Mutating a Minibinder Against Deoxyribose-Phosphate Aldolase

The target was a bacterial deoxyribose-phosphate aldolase.

Target sequence: MPVPSVPTESAGLAPFIDHTILRPDAQPADVERLCDEARAHAFKAVCVNPIFIPLVAERLAGSPVAPCAVICFPFGADPTAIKADEAEWVVRHGAREVDMVIPIGLLKAGRTAEVRDDIAAVKRACGDALLKVIIETCLLTDDEKVLACRLSQEAGADFVKTSTGFAGGGATVEDVALMRRTVGDGMGVKASGGVRTTEDARRMIAAGASRIGASASVAIVGG

Starting binder sequence: DEEVERLERSLRRLEARFRRLMEGFKRSRRGDASYAHQISVLQDEMKLAASLMRRARALGSREVLERAMKLMAEMKKEYAKAQ

Folding the sequences together gives this model.
Amino acid sequence: MPVPSVPTESAGLAPFIDHTILRPDAQPADVERLCDEARAHAFKAVCVNPIFIPLVAERLAGSPVAPCAVICFPFGADPTAIKADEAEWVVRHGAREVDMVIPIGLLKAGRTAEVRDDIAAVKRACGDALLKVIIETCLLTDDEKVLACRLSQEAGADFVKTSTGFAGGGATVEDVALMRRTVGDGMGVKASGGVRTTEDARRMIAAGASRIGASASVAIVGG
Amino acid sequence: DEEVERLERSLRRLEARFRRLMEGFKRSRRGDASYAHQISVLQDEMKLAASLMRRARALGSREVLERAMKLMAEMKKEYAKAQ
């Protein structure tokens, strides 16, 4: 599958964007506005914490915009059975995409089979939904980024994603390029964390991102 | 075994979704919002097919792998036509 090229117009960035609100004090009205903006601009997805998925699914009904939930976010440190249950729950309530976080500490400890099996269990729980795996690049060495991407690929994930936005660092061109080289053309790469401008989004896509996680999405597509 | 059966069910659902998507392309034209949406959906379905191929390979399920590869080849052909 070909990697998408950089759009010539800023409005053409809309199909790359997962329009996102993940702050812990987000209110239902904030989420409703997020959905309305995503419909108006034809963003690819809306990305929210799990409790808002029923609201998002209802608000986006009839729209091509995909409901996306984060699970066991932002730490990825929950037991695998809990991650799988949360994934199943959000999918049952309308999520078509799920963003998980790897068990970062187990990756660093060399417990690679456990990391792979964690991702695979969540993928099974996702059913037909897309699974994006956050590796939290700012906490990893380059060798660990490559390893996390390969384990995600082996486990059947659909995307690798750079960052939660909660760990002190976000997407970089260098990390996106490394992740794309590692996974090849058959998986998605999502850049998130610190993508605020049209130029930020263009640089990430040029580096190999096929999705952008952003809260400043209206500004991004406005040029 | 159970994992292979699960993959087979996922493959059948993906095949069905792909067929419905192709019928949708017959009813729409380039430039329509519906057409652009269908291209976006096809890209997602191709990622899911790629995942099925990797999982089938890991389980050693040759039959599921071969069917998923055939489906991916059809999807790639239709994606190229739609561009």

All structures and changes in binding described here were predicted by computation, and none was confirmed by measurement.

In the first step, A50E/R55K, applied to the starting binder, yielded a much looser predicted binder. In the parent sequence, meaning the best design so far, Ala50 on helix 2 grazed target Gly186, while Arg55 lay against target Lys123 and Gly156. The variant could not be placed reliably on the target, so its contacts were unknown. A larger, charged glutamate may have fitted poorly beside the target's backbone, but the lysine could equally have been responsible. Neither mutation was kept.

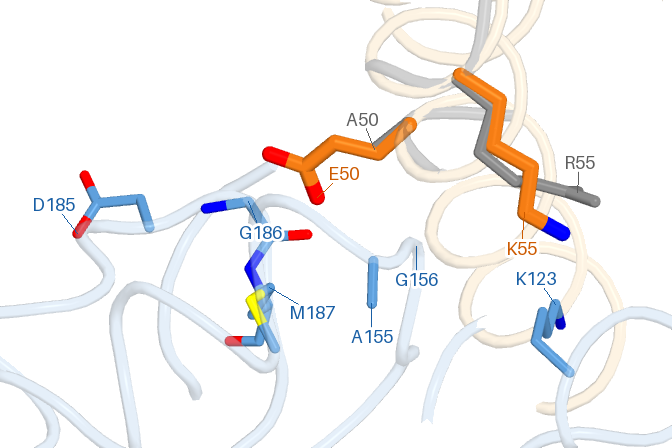
A50E/R55K overlaid on the parent pose near target Lys123, Gly156 and Gly186, with old side chains in gray, new ones in orange and target residues in blue. Each close-up shows one of several predicted models, with close polar atoms joined by dashes; the text counts only contacts that most of the models share.

With R6K/R54K, the binder was predicted to hold the target far more loosely. Binder Arg6 had sat near the like charge of target Arg124, and binder Arg54 had hydrogen-bonded to the backbone of target Gln153 and Ala157. No dependable model of the new complex emerged. Lysine preserves charge but lacks the branched guanidinium group that lets arginine bridge backbone carbonyls, a plausible cost at position 54. The parent sequence stood.

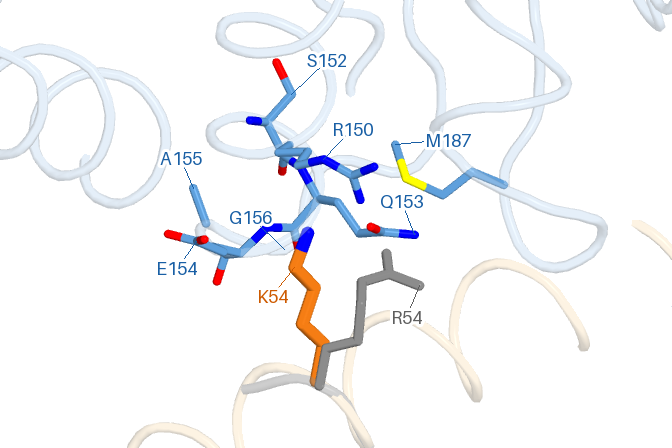
R54K overlaid on the parent pose near target Gln153, Gly156 and Met187.

The E3T/R55K variant came next, and the computed verdict was a severely impaired binder. Threonine removed the charge with which binder Glu3 had formed a salt bridge to target Arg124, and the variant's position on the target became uncertain. R55K had now appeared in two rejected pairs, suggesting that the packing of binder Arg55 mattered despite the positive charge of target Lys123, although neither step isolated it.

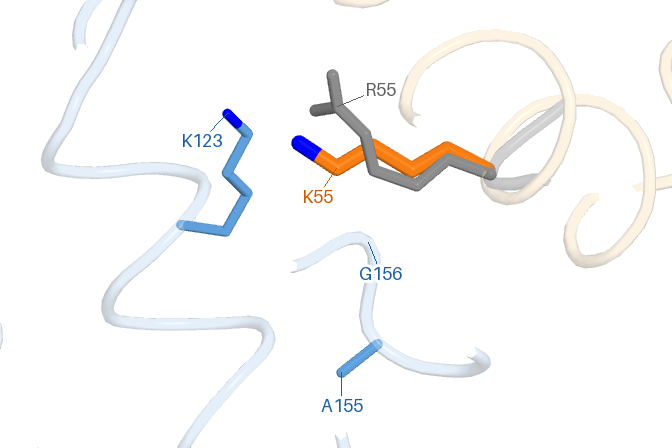
R55K overlaid on the parent pose beside target Lys123, Ala155 and Gly156.

Applying H37Y/L48F gave a much weaker binder in the prediction. Binder His37 had rested on target Pro64, and binder Leu48 on target Leu130. Both replacements were larger, so crowding at either site was possible, but there was no trustworthy pose in which to check. The pair was discarded.

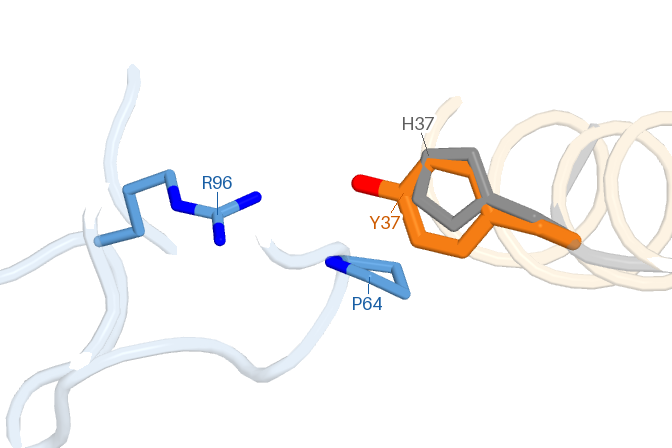
H37Y overlaid on the parent pose near target Pro64 and Arg96.

As for S40A/M53I, modelled binding was far looser, and the parent sequence was retained. Binder Ser40 had only brushed target Lys44, and binder Met53 had made no persistent target contact. These sparse contacts did not explain the loss, and the variant had no reliable placement. Isoleucine branches close to the backbone and might have disturbed helix 2 or its packing within the binder.

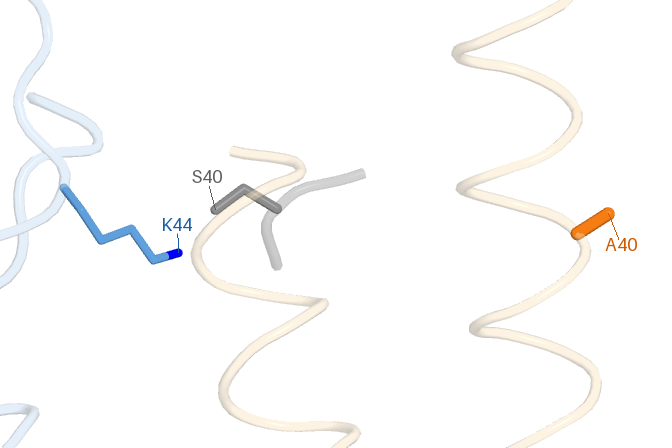
S40A overlaid on the parent pose beside target Lys44.

For A36E/S40A, the predicted verdict was a greatly improved binder. Binder Ala40 settled against target Lys44, which the serine had scarcely reached, whereas position 36 had no steady contact before or after. Elsewhere, binder Arg17 exchanged its salt bridge with target Asp128 for a hydrogen bond to that residue's backbone. Alanine favors helices, and its methyl group may have suited the hydrocarbon stem of the lysine. Yet S40A had also been in the preceding pair, so its partner mattered: M53I may have been harmful, A36E helpful, or both. This variant became the parent sequence.

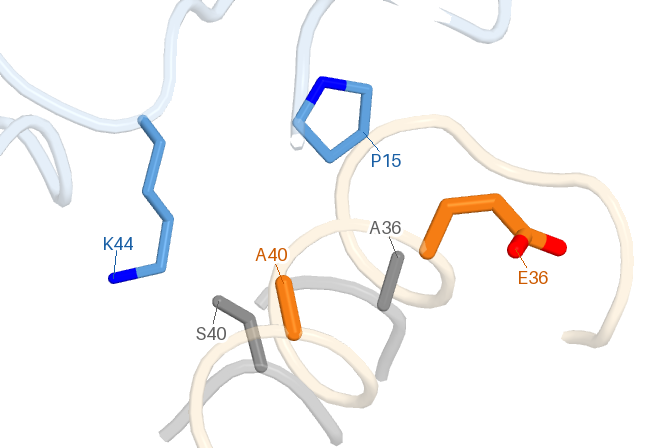
A36E/S40A with target Pro15 and Lys44.

L48F/R54V, applied to the new parent sequence, yielded a far looser predicted binder and was dropped. The complex could not be modelled with confidence, but a valine side chain cannot make the hydrogen bonds that binder Arg54 had given to the backbone of target Gln153 and Ala157. Phenylalanine also replaced the leucine that had lain on target Leu130. Both binder positions had figured in earlier losses, so either could have accounted for this one.

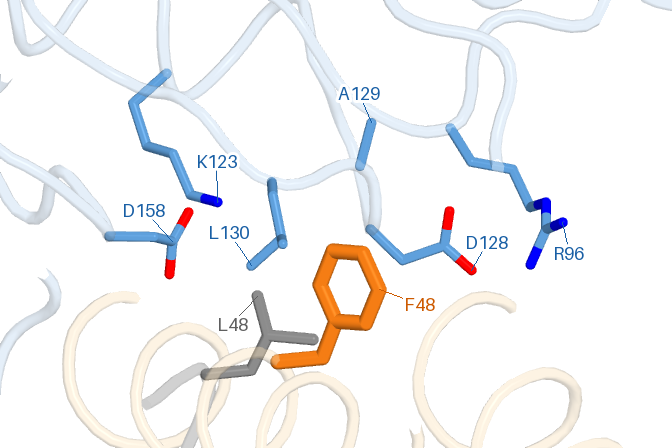
L48F among target Asp128, Ala129, Leu130 and Asp158.

With K47A alone, the binder was predicted to bind more tightly. Binder Lys47 had stretched across target Met1, Phe159, Met187 and Gly188, whereas Ala47 touched only Met1. The gain belonged to this mutation even though contacts were lost. A likely explanation was that holding a charged amino group against a largely nonpolar patch cost more than the packing repaid. K47A was carried forward.

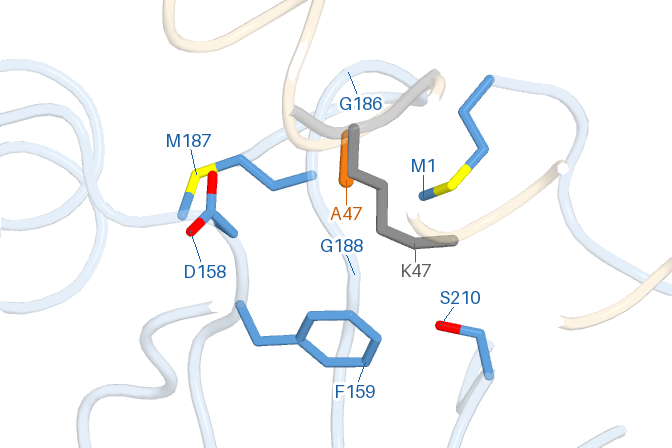
K47A with target Met1, Phe159, Met187 and Gly188.

The S10D/E36D variant was computed to be an impaired binder. Binder Ser10 had lightly touched target Asp128, while Asp10 lay against target Gly127. Binder position 36 skimmed target Pro15 with either side chain. Binder Ser51 gained a hydrogen bond to target Asp158, but binder Arg13 lost its salt bridge to target Asp128. An added negative charge may have upset that pairing, though the low helix propensity of aspartate could have mattered at either site. Neither mutation was kept.

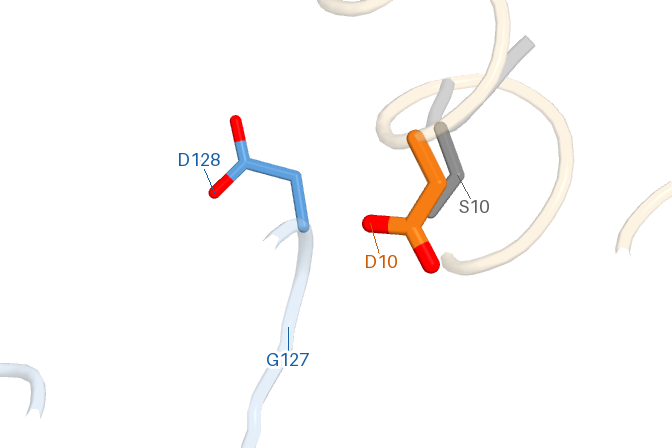
S10D beside target Gly127 and Asp128.

Introducing H37F/Q43R yielded a tighter predicted binder. Binder His37 had contacted target Lys44 and Pro64, with a hydrogen bond to the proline's backbone. Phe37 gave up that bond but kept the packing and extended it to target Ala42. Binder Arg43 retained the glutamine's contact with target Pro4 and also reached Phe16. Meanwhile, binder Ala40 gained contact with target Pro15, and binder Arg17 lost its hydrogen bond to target Asp128. Broader coverage of nonpolar surface probably explained the gain, although neither mutation could be credited separately. Both entered the parent sequence.

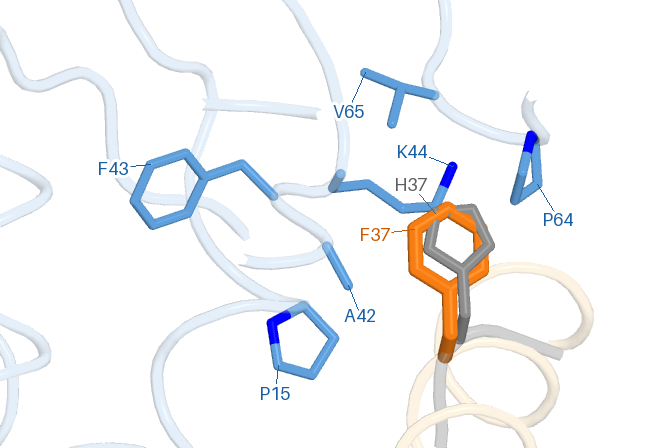
H37F with target Ala42, Lys44 and Pro64.

In the case of A40L/S51Y, binding was expected to be much looser. Binder Ala40 had fitted against target Pro15 and Lys44, and binder Ser51 had hydrogen-bonded to the backbone of target Gly156. The variant had no convincing pose and was set aside. Small side chains let a helix approach a surface closely, and either bulky replacement may have prevented that.

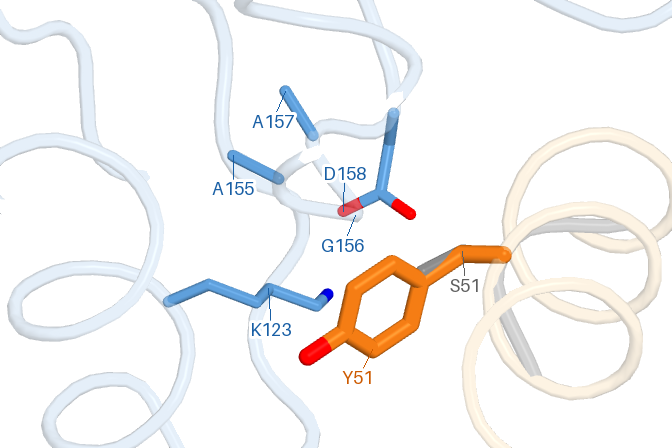
S51Y overlaid on the parent pose near target Lys123, Gly156 and Asp158.

For A47Y/L48Q, the computed verdict was an equivalent binder. Where binder Ala47 had touched target Met1, Tyr47 spread over Pro2, Phe159, Gly186, Met187, Gly188 and Ser210, hydrogen-bonding to Ser210 and the Pro2 backbone. Binder position 48 traded packing against target Asp158 for a hydrogen bond to the backbone of target Asp128. Binder Lys76 reached target Met1, while binder Arg43 left target Phe16. The added contacts brought no net benefit, perhaps because stripping water from polar groups offset them. The parent sequence was unchanged.

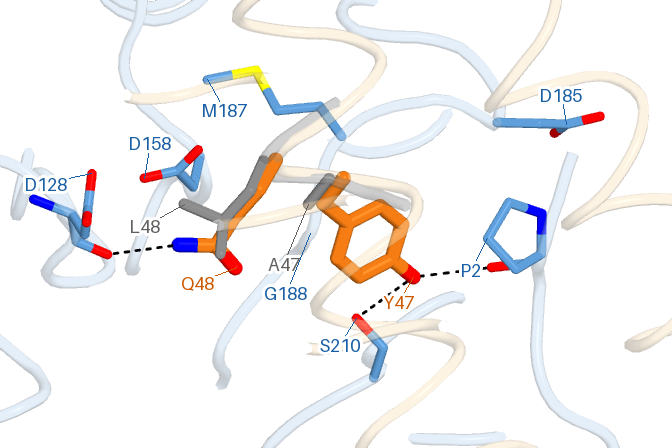
A47Y/L48Q with target Pro2, Asp128, Asp158 and Ser210.

S51N/R55Y produced a much looser predicted binder and was rejected. Binder Asn51 kept the serine's hydrogen bond to the backbone of target Gly156, packed against that residue and bonded to target Asp158. Binder Tyr55 preserved the arginine's packing with target Lys123 and Gly156, removed the like-charge pairing, and added packing and a backbone hydrogen bond at target Ala155. These apparently favorable contacts did not explain the result.

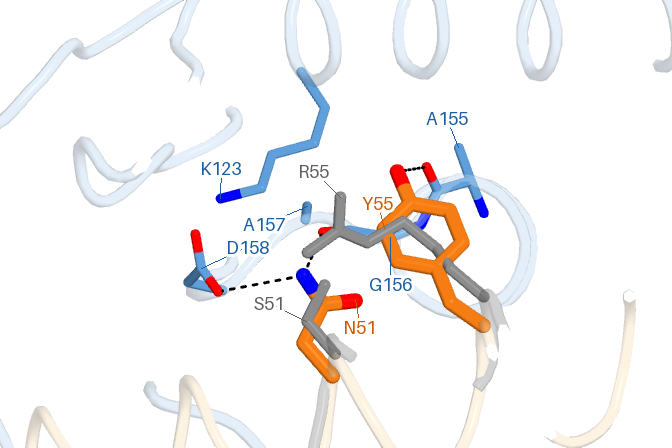
S51N/R55Y with target Lys123, Ala155, Gly156 and Asp158.

With D44G/R54V, the binder was modelled as binding far more loosely. Binder Asp44 had formed salt bridges with target Lys44 and Arg211 and rested on Leu130. Binder Arg54 had by now been hydrogen-bonding to the backbone of target Gly186 as well as Gln153 and Ala157. Neither replacement could supply those polar interactions, and glycine tends to destabilize helices, so several causes were plausible. The variant lacked a reliable pose and was not kept.

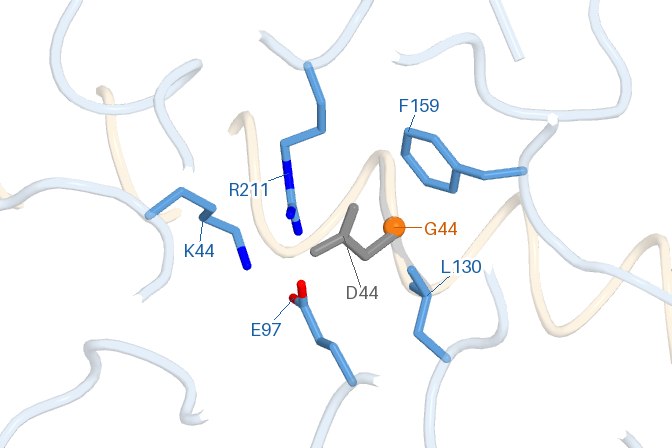
D44G overlaid on the parent pose near target Lys44, Glu97, Leu130 and Arg211.

The R6D/A50S variant was predicted to be equivalent to the parent sequence. Binder Arg6 had lain against the similarly charged target Arg124, but Asp6 made no lasting contact, so reversing the charge created no salt bridge. Binder Ser50 kept the alanine's contact with target Gly186 and added a hydrogen bond to its backbone. The effects were presumably small or offsetting, and neither mutation was adopted.

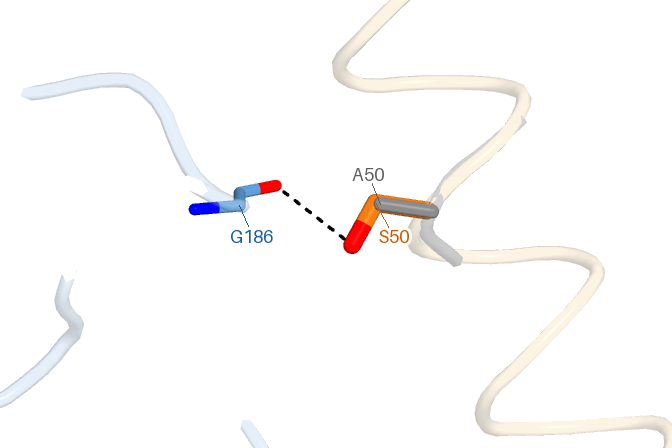
A50S beside target Gly186.

R17A, applied alone, yielded a binder with about the same predicted affinity. Binder Arg17, once salt-bridged to target Asp128, only grazed it by this stage, and Ala17 had no steady target contact. The long side chain therefore appeared dispensable in this background. The parent sequence kept its arginine.

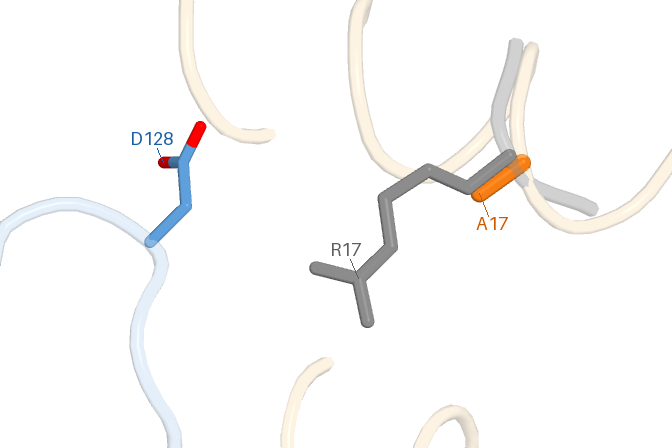
R17A near target Asp128.

As for A40Y/D44E, predicted binding was far looser, and the pair was discarded. No dependable pose was found. Tyrosine may have been too large for the space that binder Ala40 occupied against target Pro15 and Lys44, in keeping with the earlier pair containing leucine. Glutamate preserved the charge of binder Asp44, but its extra length could have misaligned the salt bridges to target Lys44 and Arg211 or increased repulsion from target Glu97.

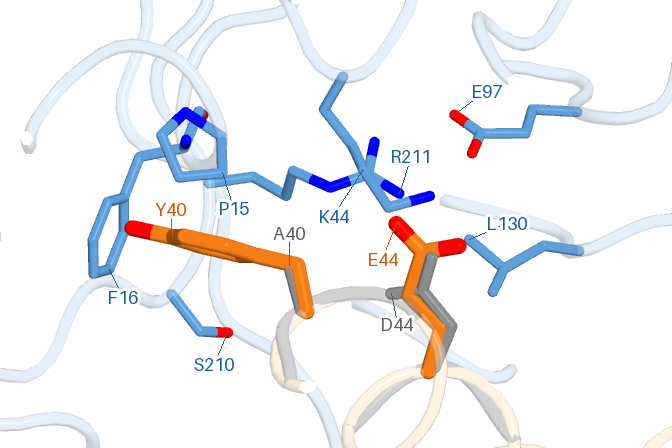
A40Y/D44E overlaid on the parent pose near target Pro15, Lys44, Glu97 and Arg211.

The best design overall carried A36E/H37F/S40A/Q43R/K47A. It was predicted to bind far better than the starting binder, and its interface was modelled with confidence.

Final binder sequence: DEEVERLERSLRRLEARFRRLMEGFKRSRRGDASYEFQIAVLRDEMALAASLMRRARALGSREVLERAMKLMAEMKKEYAKAQ

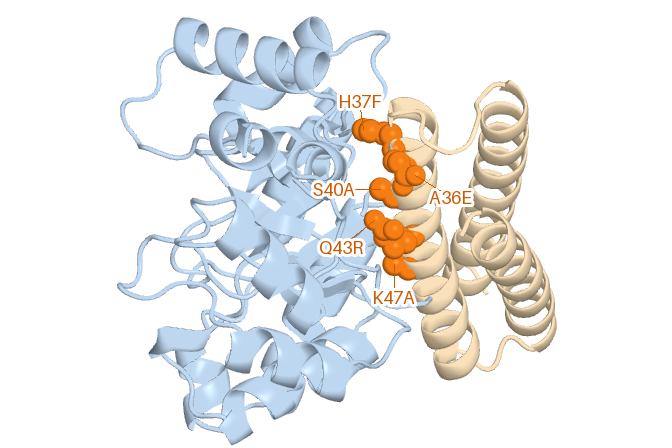
The whole final complex, with the target in pale blue, the binder in pale orange and the side chains changed by A36E/H37F/S40A/Q43R/K47A as orange spheres.

The predictions favored a binder whose helix 2 carried most of the interface. Toward one end, they favored Phe37 against target Ala42, Lys44 and Pro64, a small Ala40 against target Pro15 and Lys44, and a long Arg43 reaching target Pro4 and Phe16, with Glu36 at the edge. These residues arrived in pairs, so their individual contributions remained uncertain. The only isolated gain came from replacing binder Lys47 with alanine beside a largely nonpolar patch, where an uncharged tyrosine was also tolerated in the company of L48Q.

The favored polar contacts were those of binder Asp44 with target Lys44 and Arg211, binder Ser51 with the backbone of target Gly156, and binder Arg54 with the backbone of target Gln153, Ala157 and Gly186, while binder Arg55 packed alongside. Every variant that altered one of these residues was predicted to bind much more weakly, though always with a second mutation present. On helix 1, binder Glu3 and Arg13 supplied charges complementary to target Arg124 and Asp128, while binder positions 6 and 17 seemed permissive. Within the limits of paired mutations, the predictions argued against bulk at binder positions 40 and 51, phenylalanine at 48, an added acid near target Asp128, and the assumption that a side chain of the same charge, or one making more contacts, would serve equally well.